Side-chain swaps in a nanobody against a Streptomycetaceae oxidoreductase

The target is an oxidoreductase from Streptomycetaceae, or possibly one domain of it.

Target sequence: MDHVACRGGENFLKVWSHSGGRDSVDCYANRGRTNFGGWWVDRISTGNNDLIYYDENGDSVKIERWHDITFPNRPPKVSTIEIL

Starting nanobody sequence: QVQLVESGGGPVEAGGSLRLSCAASGRTDSIKSWAWFRQAPGKEREFLSVLSLLNDYTSIADSVKGRFTMSRDPAKITVYLQMNGLKPEDTAVYYCAASRTFLIGDEWREDDLDDWGQGTQVTVSS

Computed backbone of the complex, before any changes:
Amino acid sequence: MDHVACRGGENFLKVWSHSGGRDSVDCYANRGRTNFGGWWVDRISTGNNDLIYYDENGDSVKIERWHDITFPNRPPKVSTIEIL
Amino acid sequence: QVQLVESGGGPVEAGGSLRLSCAASGRTDSIKSWAWFRQAPGKEREFLSVLSLLNDYTSIADSVKGRFTMSRDPAKITVYLQMNGLKPEDTAVYYCAASRTFLIGDEWREDDLDDWGQGTQVTVSS
Repeated sequence: MDHVACRGGENFLKVWSHSGGRDSVDCYANRGRTNFGGWWVDRISTGNNDLIYYDENGDSVKIERWHDITFPNRPPKVSTIEIL
Repeated sequence: QVQLVESGGGPVEAGGSLRLSCAASGRTDSIKSWAWFRQAPGKEREFLSVLSLLNDYTSIADSVKGRFTMSRDPAKITVYLQMNGLKPEDTAVYYCAASRTFLIGDEWREDDLDDWGQGTQVTVSS
């Protein structure tokens, strides 16, 4: 799983998150898993990737490719992300 | 362990409607997503619909979009499949399923689900 520049690619897994009053947008490509560091996730766009993420409550979420989901009220605090 | 019981199946004339119900019991707090599948004689189980408790996300398979609607009653730990405009090709055993994972997507397979009901027969006469 590779952390990549977001420019020019709708195929990437794209994650909007925040922590400590700061916002971040991160893009990923290729199969694999990584720690996400417990940031609150506001939006996920999967692009051409099937995603599973784990939150800090122990819940798992699978999101199929080509989906875009927002978390307006209760952003999950995400521990781990994986492109399947 | 979660127990799922489907009901509401039966014979119906073409063009008619049915509402299937799936009631859960047991460790129902583990249910994060619900799904409906069907299996016609001699065919593999076909995905119809998913409802994820994350954002109340729902998706309906293209083959039945516009005719079938999935919903839930949070007070009763029950989901429904409203089937309108029924056709003879809708004749099948209809299964309810549940997952401990939140499922966000338009197409799922049997191995994405953890618990299954026994099925309810729907027979659509011409």

Every structure and outcome here is a computed view of the interface, and none is a laboratory measurement.

Design 1 is Leu54Tyr, in CDR2 of the binder, where the leucine rests against target Val61 and Phe71. The predicted affinity is severely compromised relative to the starting sequence, which remains the parent, the best design so far. The variant has no reliable placement on the target, so its contacts cannot be read. A large, rigid ring may fit this nonpolar spot less well than leucine.

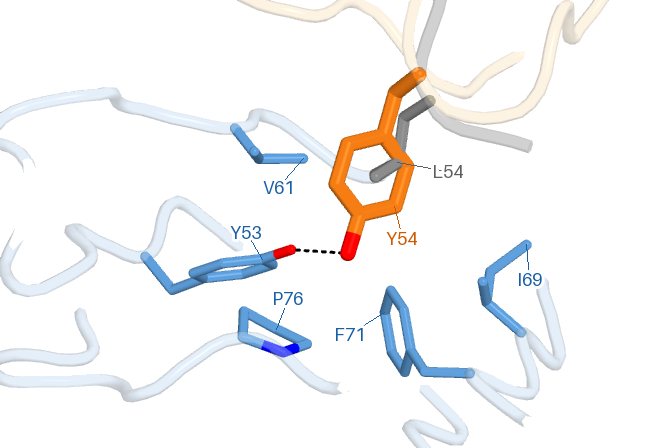
Leu54Tyr with target Tyr53, Val61, Ile69, Phe71 and Pro76, showing the old side chain in gray, the new one in orange and target residues in blue. Here and below, any dashes link polar atoms that lie close in one sampled model; the description keeps to bonds found in a majority of the models.

Design 2 is Leu103Val, in CDR3, where the leucine lies against target Lys62. This swap is expected to weaken the complex greatly, and it is dropped. The binding geometry becomes uncertain. Valine is shorter and branches closer to the backbone, so it may fail to reach the hydrocarbon stem of the lysine.

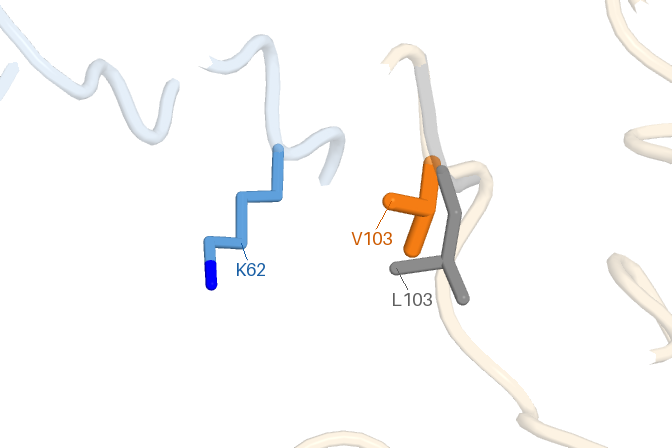
Leu103Val beside target Lys62.

Design 3 is Asn55Gly + Phe102Arg. In CDR2, Asn55 hydrogen bonds to the backbone of target Thr70. In CDR3, Phe102 touches target Asp59 and Val61 while its backbone pairs with that of target Ser60 and Lys62. Looking at the pair, the predicted binding verdict is unfavorable, and the parent stays. Arg102 keeps the backbone pairing and the Val61 contact but leaves Asp59, Gly55 has no lasting partner, and binder Leu54 loses target Val61. Thinner packing is a plausible cause, though neither swap can be singled out.

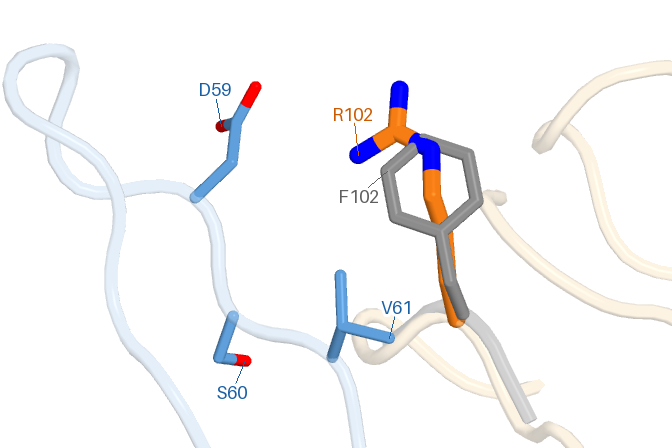
Phe102Arg with target Asp59, Ser60 and Val61.

Design 4 is Ile104Tyr. This CDR3 isoleucine sits on target Ile63 and Ile69 and shares backbone hydrogen bonds with target Lys62 and Glu64. The modelled affinity is compromised, so the swap is not kept. Tyrosine retains those contacts and reaches target Val61, and binder Tyr57 now meets target Ile69, but binder Leu54 comes off Val61. The larger ring may win its extra contact by crowding a neighbor.

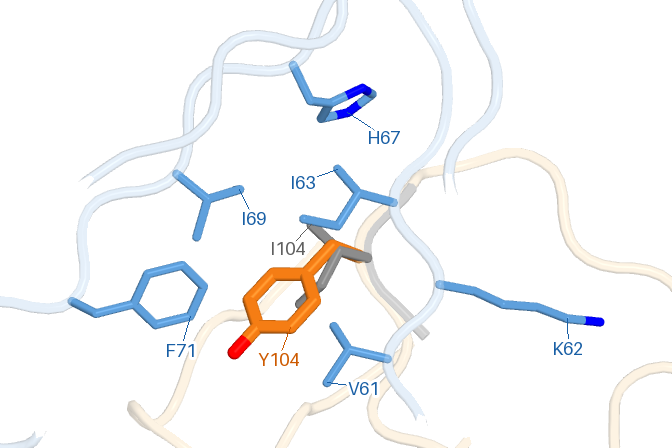
Ile104Tyr among target Val61, Lys62, Ile63, His67, Ile69 and Phe71.

Design 5 is Asp106Pro, in CDR3. The aspartate hydrogen bonds to target His67 and makes a backbone hydrogen bond to target Glu64, whose negative charge lies close to its own. The swap is expected to weaken the complex sharply, and the parent stands. No dependable bound arrangement emerges. Proline has no amide hydrogen and restricts the backbone, which probably costs more than removing the charge repulsion gains.

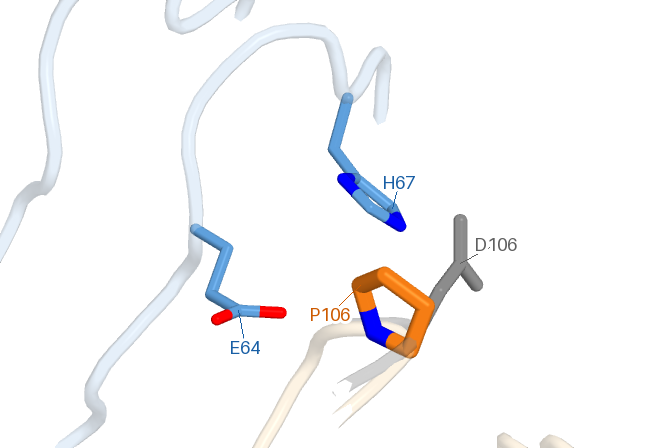
Asp106Pro near target Glu64 and His67.

Design 6 is Tyr57Asp + Ile104Val. Tyr57 in CDR2 grazes target His67, and Ile104 covers target Ile63 and Ile69. For this pair, the computed binding verdict is unfavorable, and neither swap carries forward. Val104 keeps the same packing partners and backbone bonds, Asp57 makes no persistent contact, and binder Asn55 loses its bond to target Thr70. Smaller side chains may support CDR2 less well, but their separate effects are unknown.

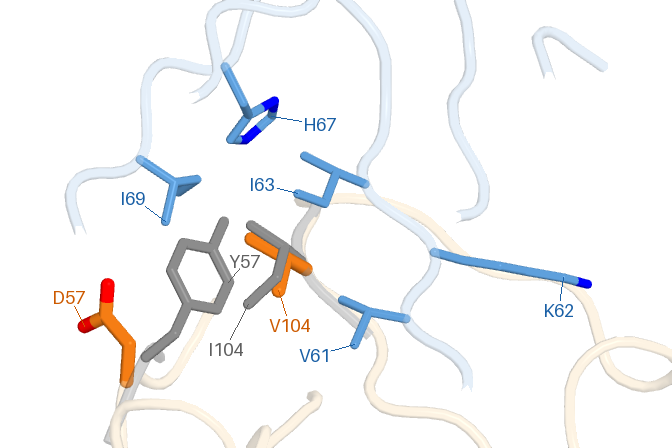
Tyr57Asp + Ile104Val with target Val61, Lys62, Ile63, His67 and Ile69.

Design 7 is Asn55Ile + Asp112His. Asn55 bonds to the backbone of target Thr70, and Asp112 in CDR3 forms a salt bridge with target Lys62. The predicted affinity is greatly improved, and this design becomes the parent. Ile55 settles against target Ile69, His112 only brushes Lys62, and binder Glu107 gains a backbone hydrogen bond to target Glu64. The new nonpolar packing may outweigh the lost polar contacts, although this design alone cannot divide the credit.

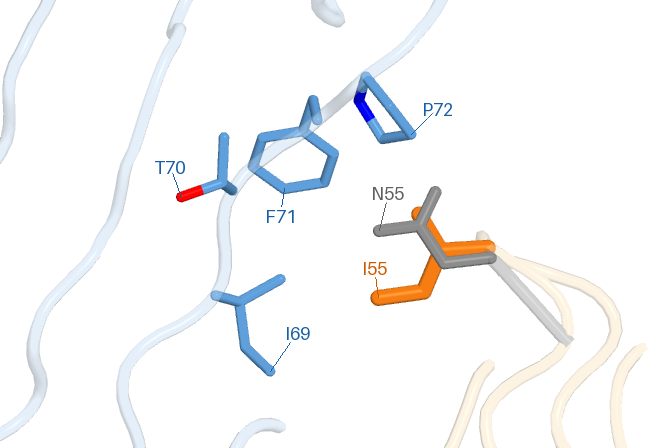
Asn55Ile with target Ile69, Thr70, Phe71 and Pro72.

Design 8 is Thr101Leu. This CDR3 threonine hydrogen bonds to target Ser60 and lies along target Ser60, Val61 and Lys62. The swap is expected to leave the complex much weaker than the new parent's, and it is discarded. Leucine touches only Ser60 and makes no hydrogen bond. Binder Asp106 and Glu107 no longer hold their charges near target Glu64, but any relief is insufficient. Threonine's compact shape and hydroxyl seem to suit the close approach to this strand.

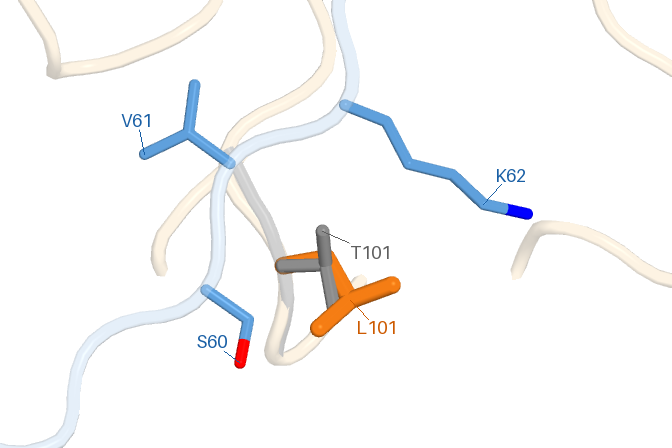
Thr101Leu along target Ser60, Val61 and Lys62.

Design 9 is Gly105Ser + Glu107Leu, both in CDR3. Gly105 lightly contacts target Glu64 and His67, while Glu107 makes a backbone bond to Glu64 despite their like charges. Looking at these swaps, the predicted verdict is strongly unfavorable, and the parent is retained. The nanobody cannot be placed with confidence. The loop may need glycine's backbone freedom, or leucine may be ill suited to a polar edge of the site.

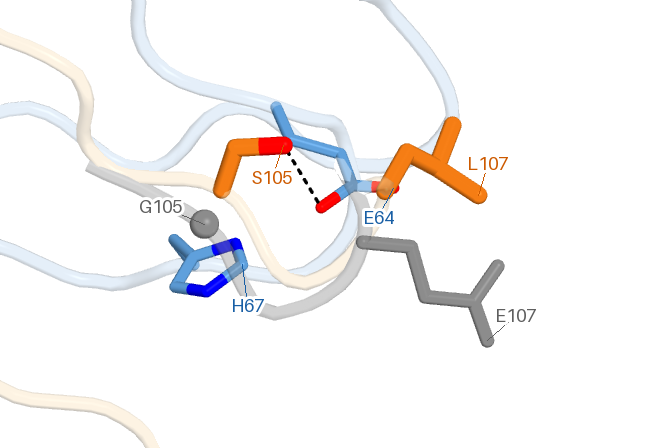
Gly105Ser + Glu107Leu near target Glu64 and His67.

Design 10 is Leu54Met + Phe102Trp. Leu54 contacts target Val61 and Phe71, and Phe102 contacts target Asp59 and Val61. The computed affinity is badly compromised, so both swaps are dropped. There is no trustworthy bound structure to inspect. Both positions border Val61, where longer or bulkier side chains could crowd each other, but either swap alone might be responsible.

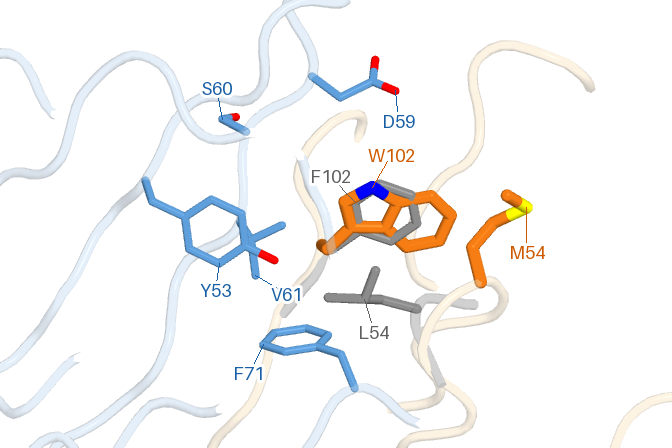
Leu54Met + Phe102Trp with target Tyr53, Asp59, Ser60, Val61 and Phe71.

Design 11 is Phe102Asp, replacing the ring beside target Asp59 and Val61 with a short acid. This is expected to weaken the complex, and the parent stays. Asp102 preserves the backbone pairing and still touches Val61, though not Asp59. Binder His112 gains a hydrogen bond to target Lys62, while binder Glu107 loses both its bond and its charge proximity to target Glu64. A carboxylate is probably a poor neighbor for the target's nonpolar valine and acidic aspartate.

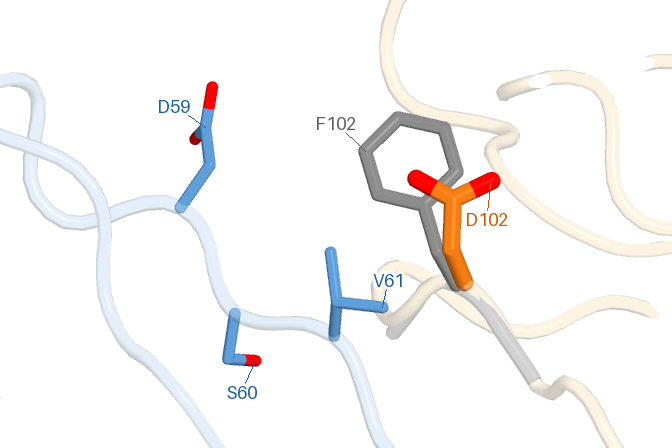
Phe102Asp with target Asp59, Ser60 and Val61.

Design 12 is Gly105Asn, at the glycine that skims target Glu64 and His67. Here the modelled binding verdict is strongly unfavorable, and glycine is kept. The prediction settles on no clear docking geometry. Together with design 9, this suggests that the loop needs a bend or a tight clearance that is hard to achieve with a side chain here.

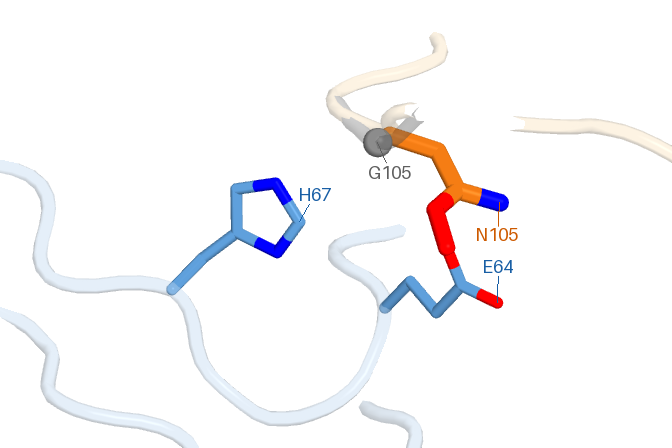
Gly105Asn beside target Glu64 and His67.

Design 13 is Leu54Tyr, now on the parent carrying Ile55 and His112, where the leucine still meets target Val61 and Phe71. The predicted affinity is severely compromised, and the swap is set aside. This time the contacts can be read: tyrosine keeps both partners and adds packing and a hydrogen bond with target Tyr53, but binder Ile55 loses target Ile69. As in design 1, the ring may be too large for CDR2 to seat well, whatever it gains locally.

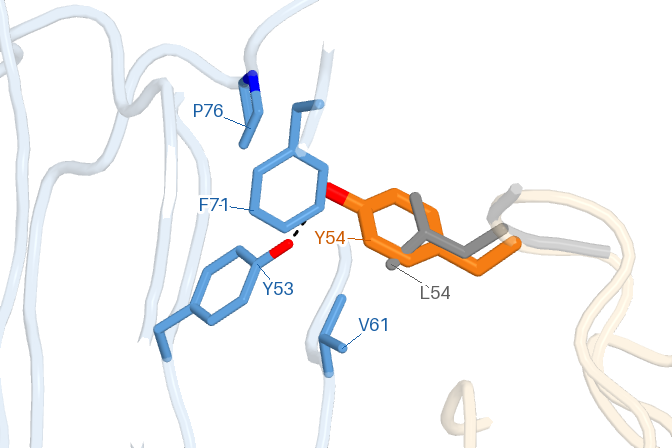
Leu54Tyr with target Tyr53, Val61, Phe71 and Pro76.

Design 14 is Phe102Thr, at the residue that touches target Asp59 and Val61 and pairs with the backbone of target Ser60 and Lys62. The swap is expected to strengthen the complex, and it joins Ile55 and His112 in the parent. Threonine keeps the pairing and the Val61 contact and gives up Asp59, so the contacts alone do not explain the gain. Its branched side chain favors an extended backbone, which may steady the strand pairing without the charge that aspartate brings.

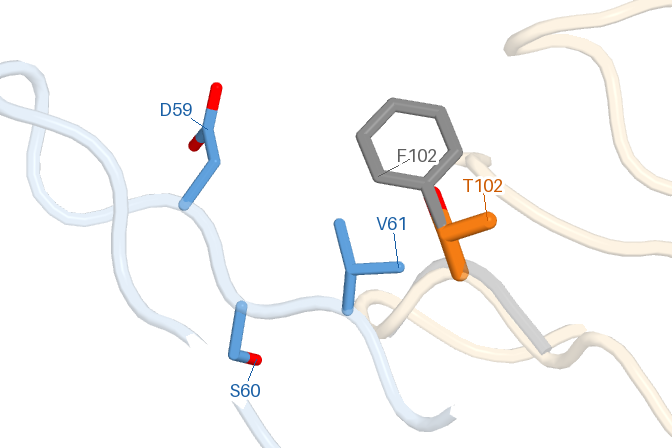
Phe102Thr with target Asp59, Ser60 and Val61.

Design 15 is Ile55Asn, restoring the starting residue where isoleucine now lies against target Ile69 and Phe71. Looking at this reversal, the predicted verdict is strongly unfavorable, and Ile55 stays. Asparagine recovers its bond to the backbone of target Thr70, but the isoleucine's packing disappears and binder Leu54 loses target Val61. This isolates position 55 and suggests that covering the nonpolar patch is worth more than that hydrogen bond.

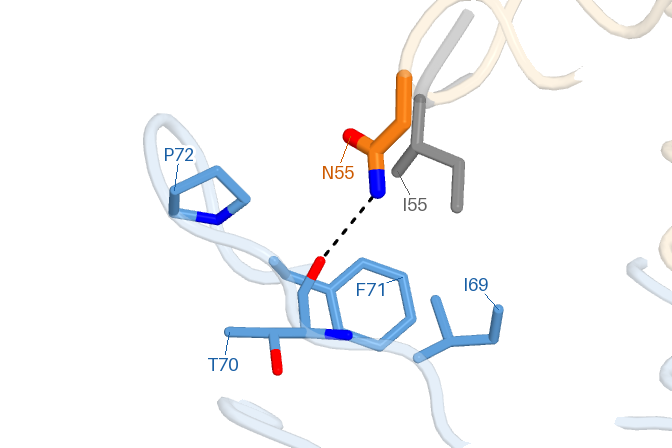
Ile55Asn with target Ile69, Thr70, Phe71 and Pro72.

Design 16 is Thr102Pro + Asp106Arg. Thr102 pairs with target Ser60 and Lys62 and touches target Val61, and Asp106 makes its backbone bond to target Glu64. The modelled affinity is heavily compromised, leaving the parent in place. No convincing complex is predicted. Proline cannot donate a backbone hydrogen bond and probably disrupts the strand pairing. Whether arginine alone would suit the nearby Glu64 remains untested.

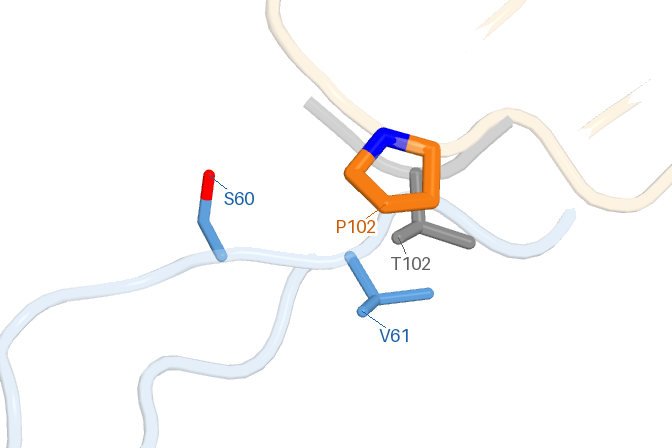
Thr102Pro beside target Ser60 and Val61.

Design 17 is Tyr57Thr + Thr102Ile. In this parent, Tyr57 hydrogen bonds to target His67, and Thr102 runs along target Ser60, Val61 and Lys62. The pair is expected to weaken the complex greatly and is not kept. The placement is too uncertain to assign contacts. Isoleucine also favors strands, so the cause may be its extra bulk, its missing hydroxyl, or the shorter reach of Thr57 toward the target histidine.

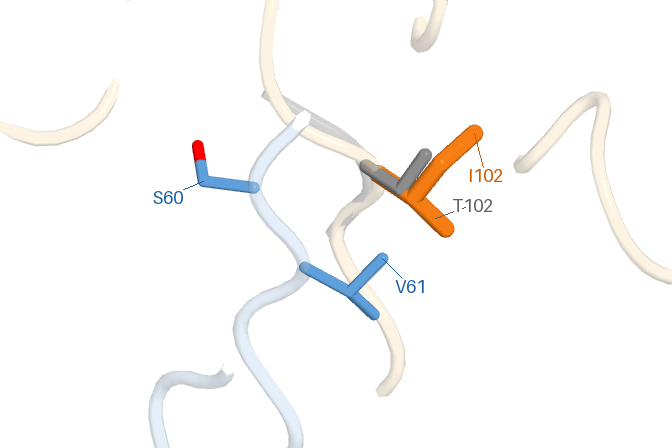
Thr102Ile beside target Ser60 and Val61.

Design 18 is His112Asp, returning the starting residue to a position where histidine makes only glancing contact with target Lys62. For this swap, the computed binding verdict is favorable, and the design becomes the parent. Aspartate restores the salt bridge, likely because its negative charge complements lysine better than a mostly neutral histidine does. With design 15, this points to Ile55 as the source of the gain in design 7.

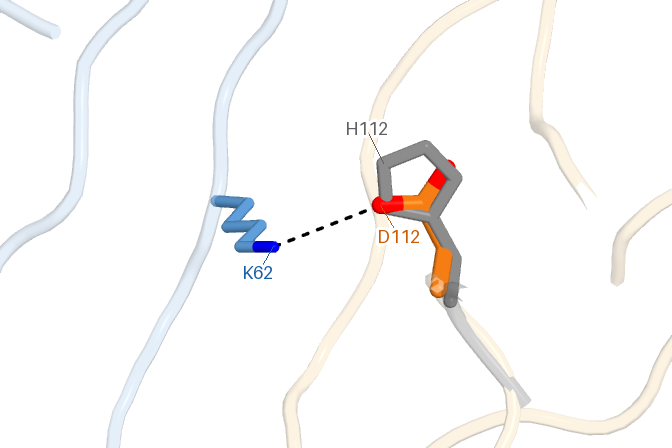
His112Asp beside target Lys62.

The best design overall is design 18, which differs from the start by Asn55Ile + Phe102Thr. It is predicted to bind far better than the starting nanobody, and its interface is modelled with confidence.

Final sequence: QVQLVESGGGPVEAGGSLRLSCAASGRTDSIKSWAWFRQAPGKEREFLSVLSLLIDYTSIADSVKGRFTMSRDPAKITVYLQMNGLKPEDTAVYYCAASRTTLIGDEWREDDLDDWGQGTQVTVSS

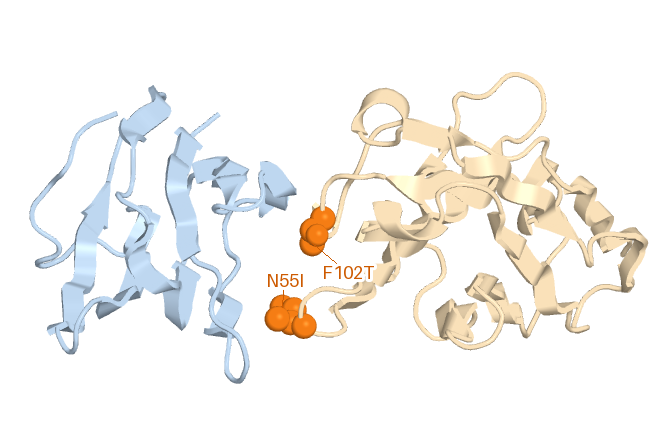
The whole final complex, with the target in pale blue, the binder in pale orange and the side chains that differ from the start as orange spheres.

The predictions favor a binder that lays CDR3 along target Ser60 to Glu64, with backbone pairing from binder positions 102 and 104. Along that stretch they prefer a compact hydroxyl-bearing threonine at 101 and 102, leucine at 103 to reach target Lys62, and isoleucine at 104 to cover target Ile63 and Ile69. Binder Gly105 and Asp106 are best retained where the loop passes target Glu64.

In CDR2, they favor medium-sized aliphatic side chains, Leu54 and Ile55, over the patch formed by target Val61, Ile69 and Phe71. An acid at binder position 112 suits target Lys62. In the final model, binder Trp108 also leans on that lysine and binder Lys32 forms a salt bridge with target Asp59, though neither position is varied.

The predictions disfavor tyrosine at binder position 54 or 104, asparagine at 55 or 105, leucine at 101, aspartate at 102 and valine at 103. Every design that puts proline into CDR3 or replaces binder Tyr57 also fares worse, although most of those carry a second swap. Added contacts appear to help only when the strand pairing and the neighboring nonpolar packing survive.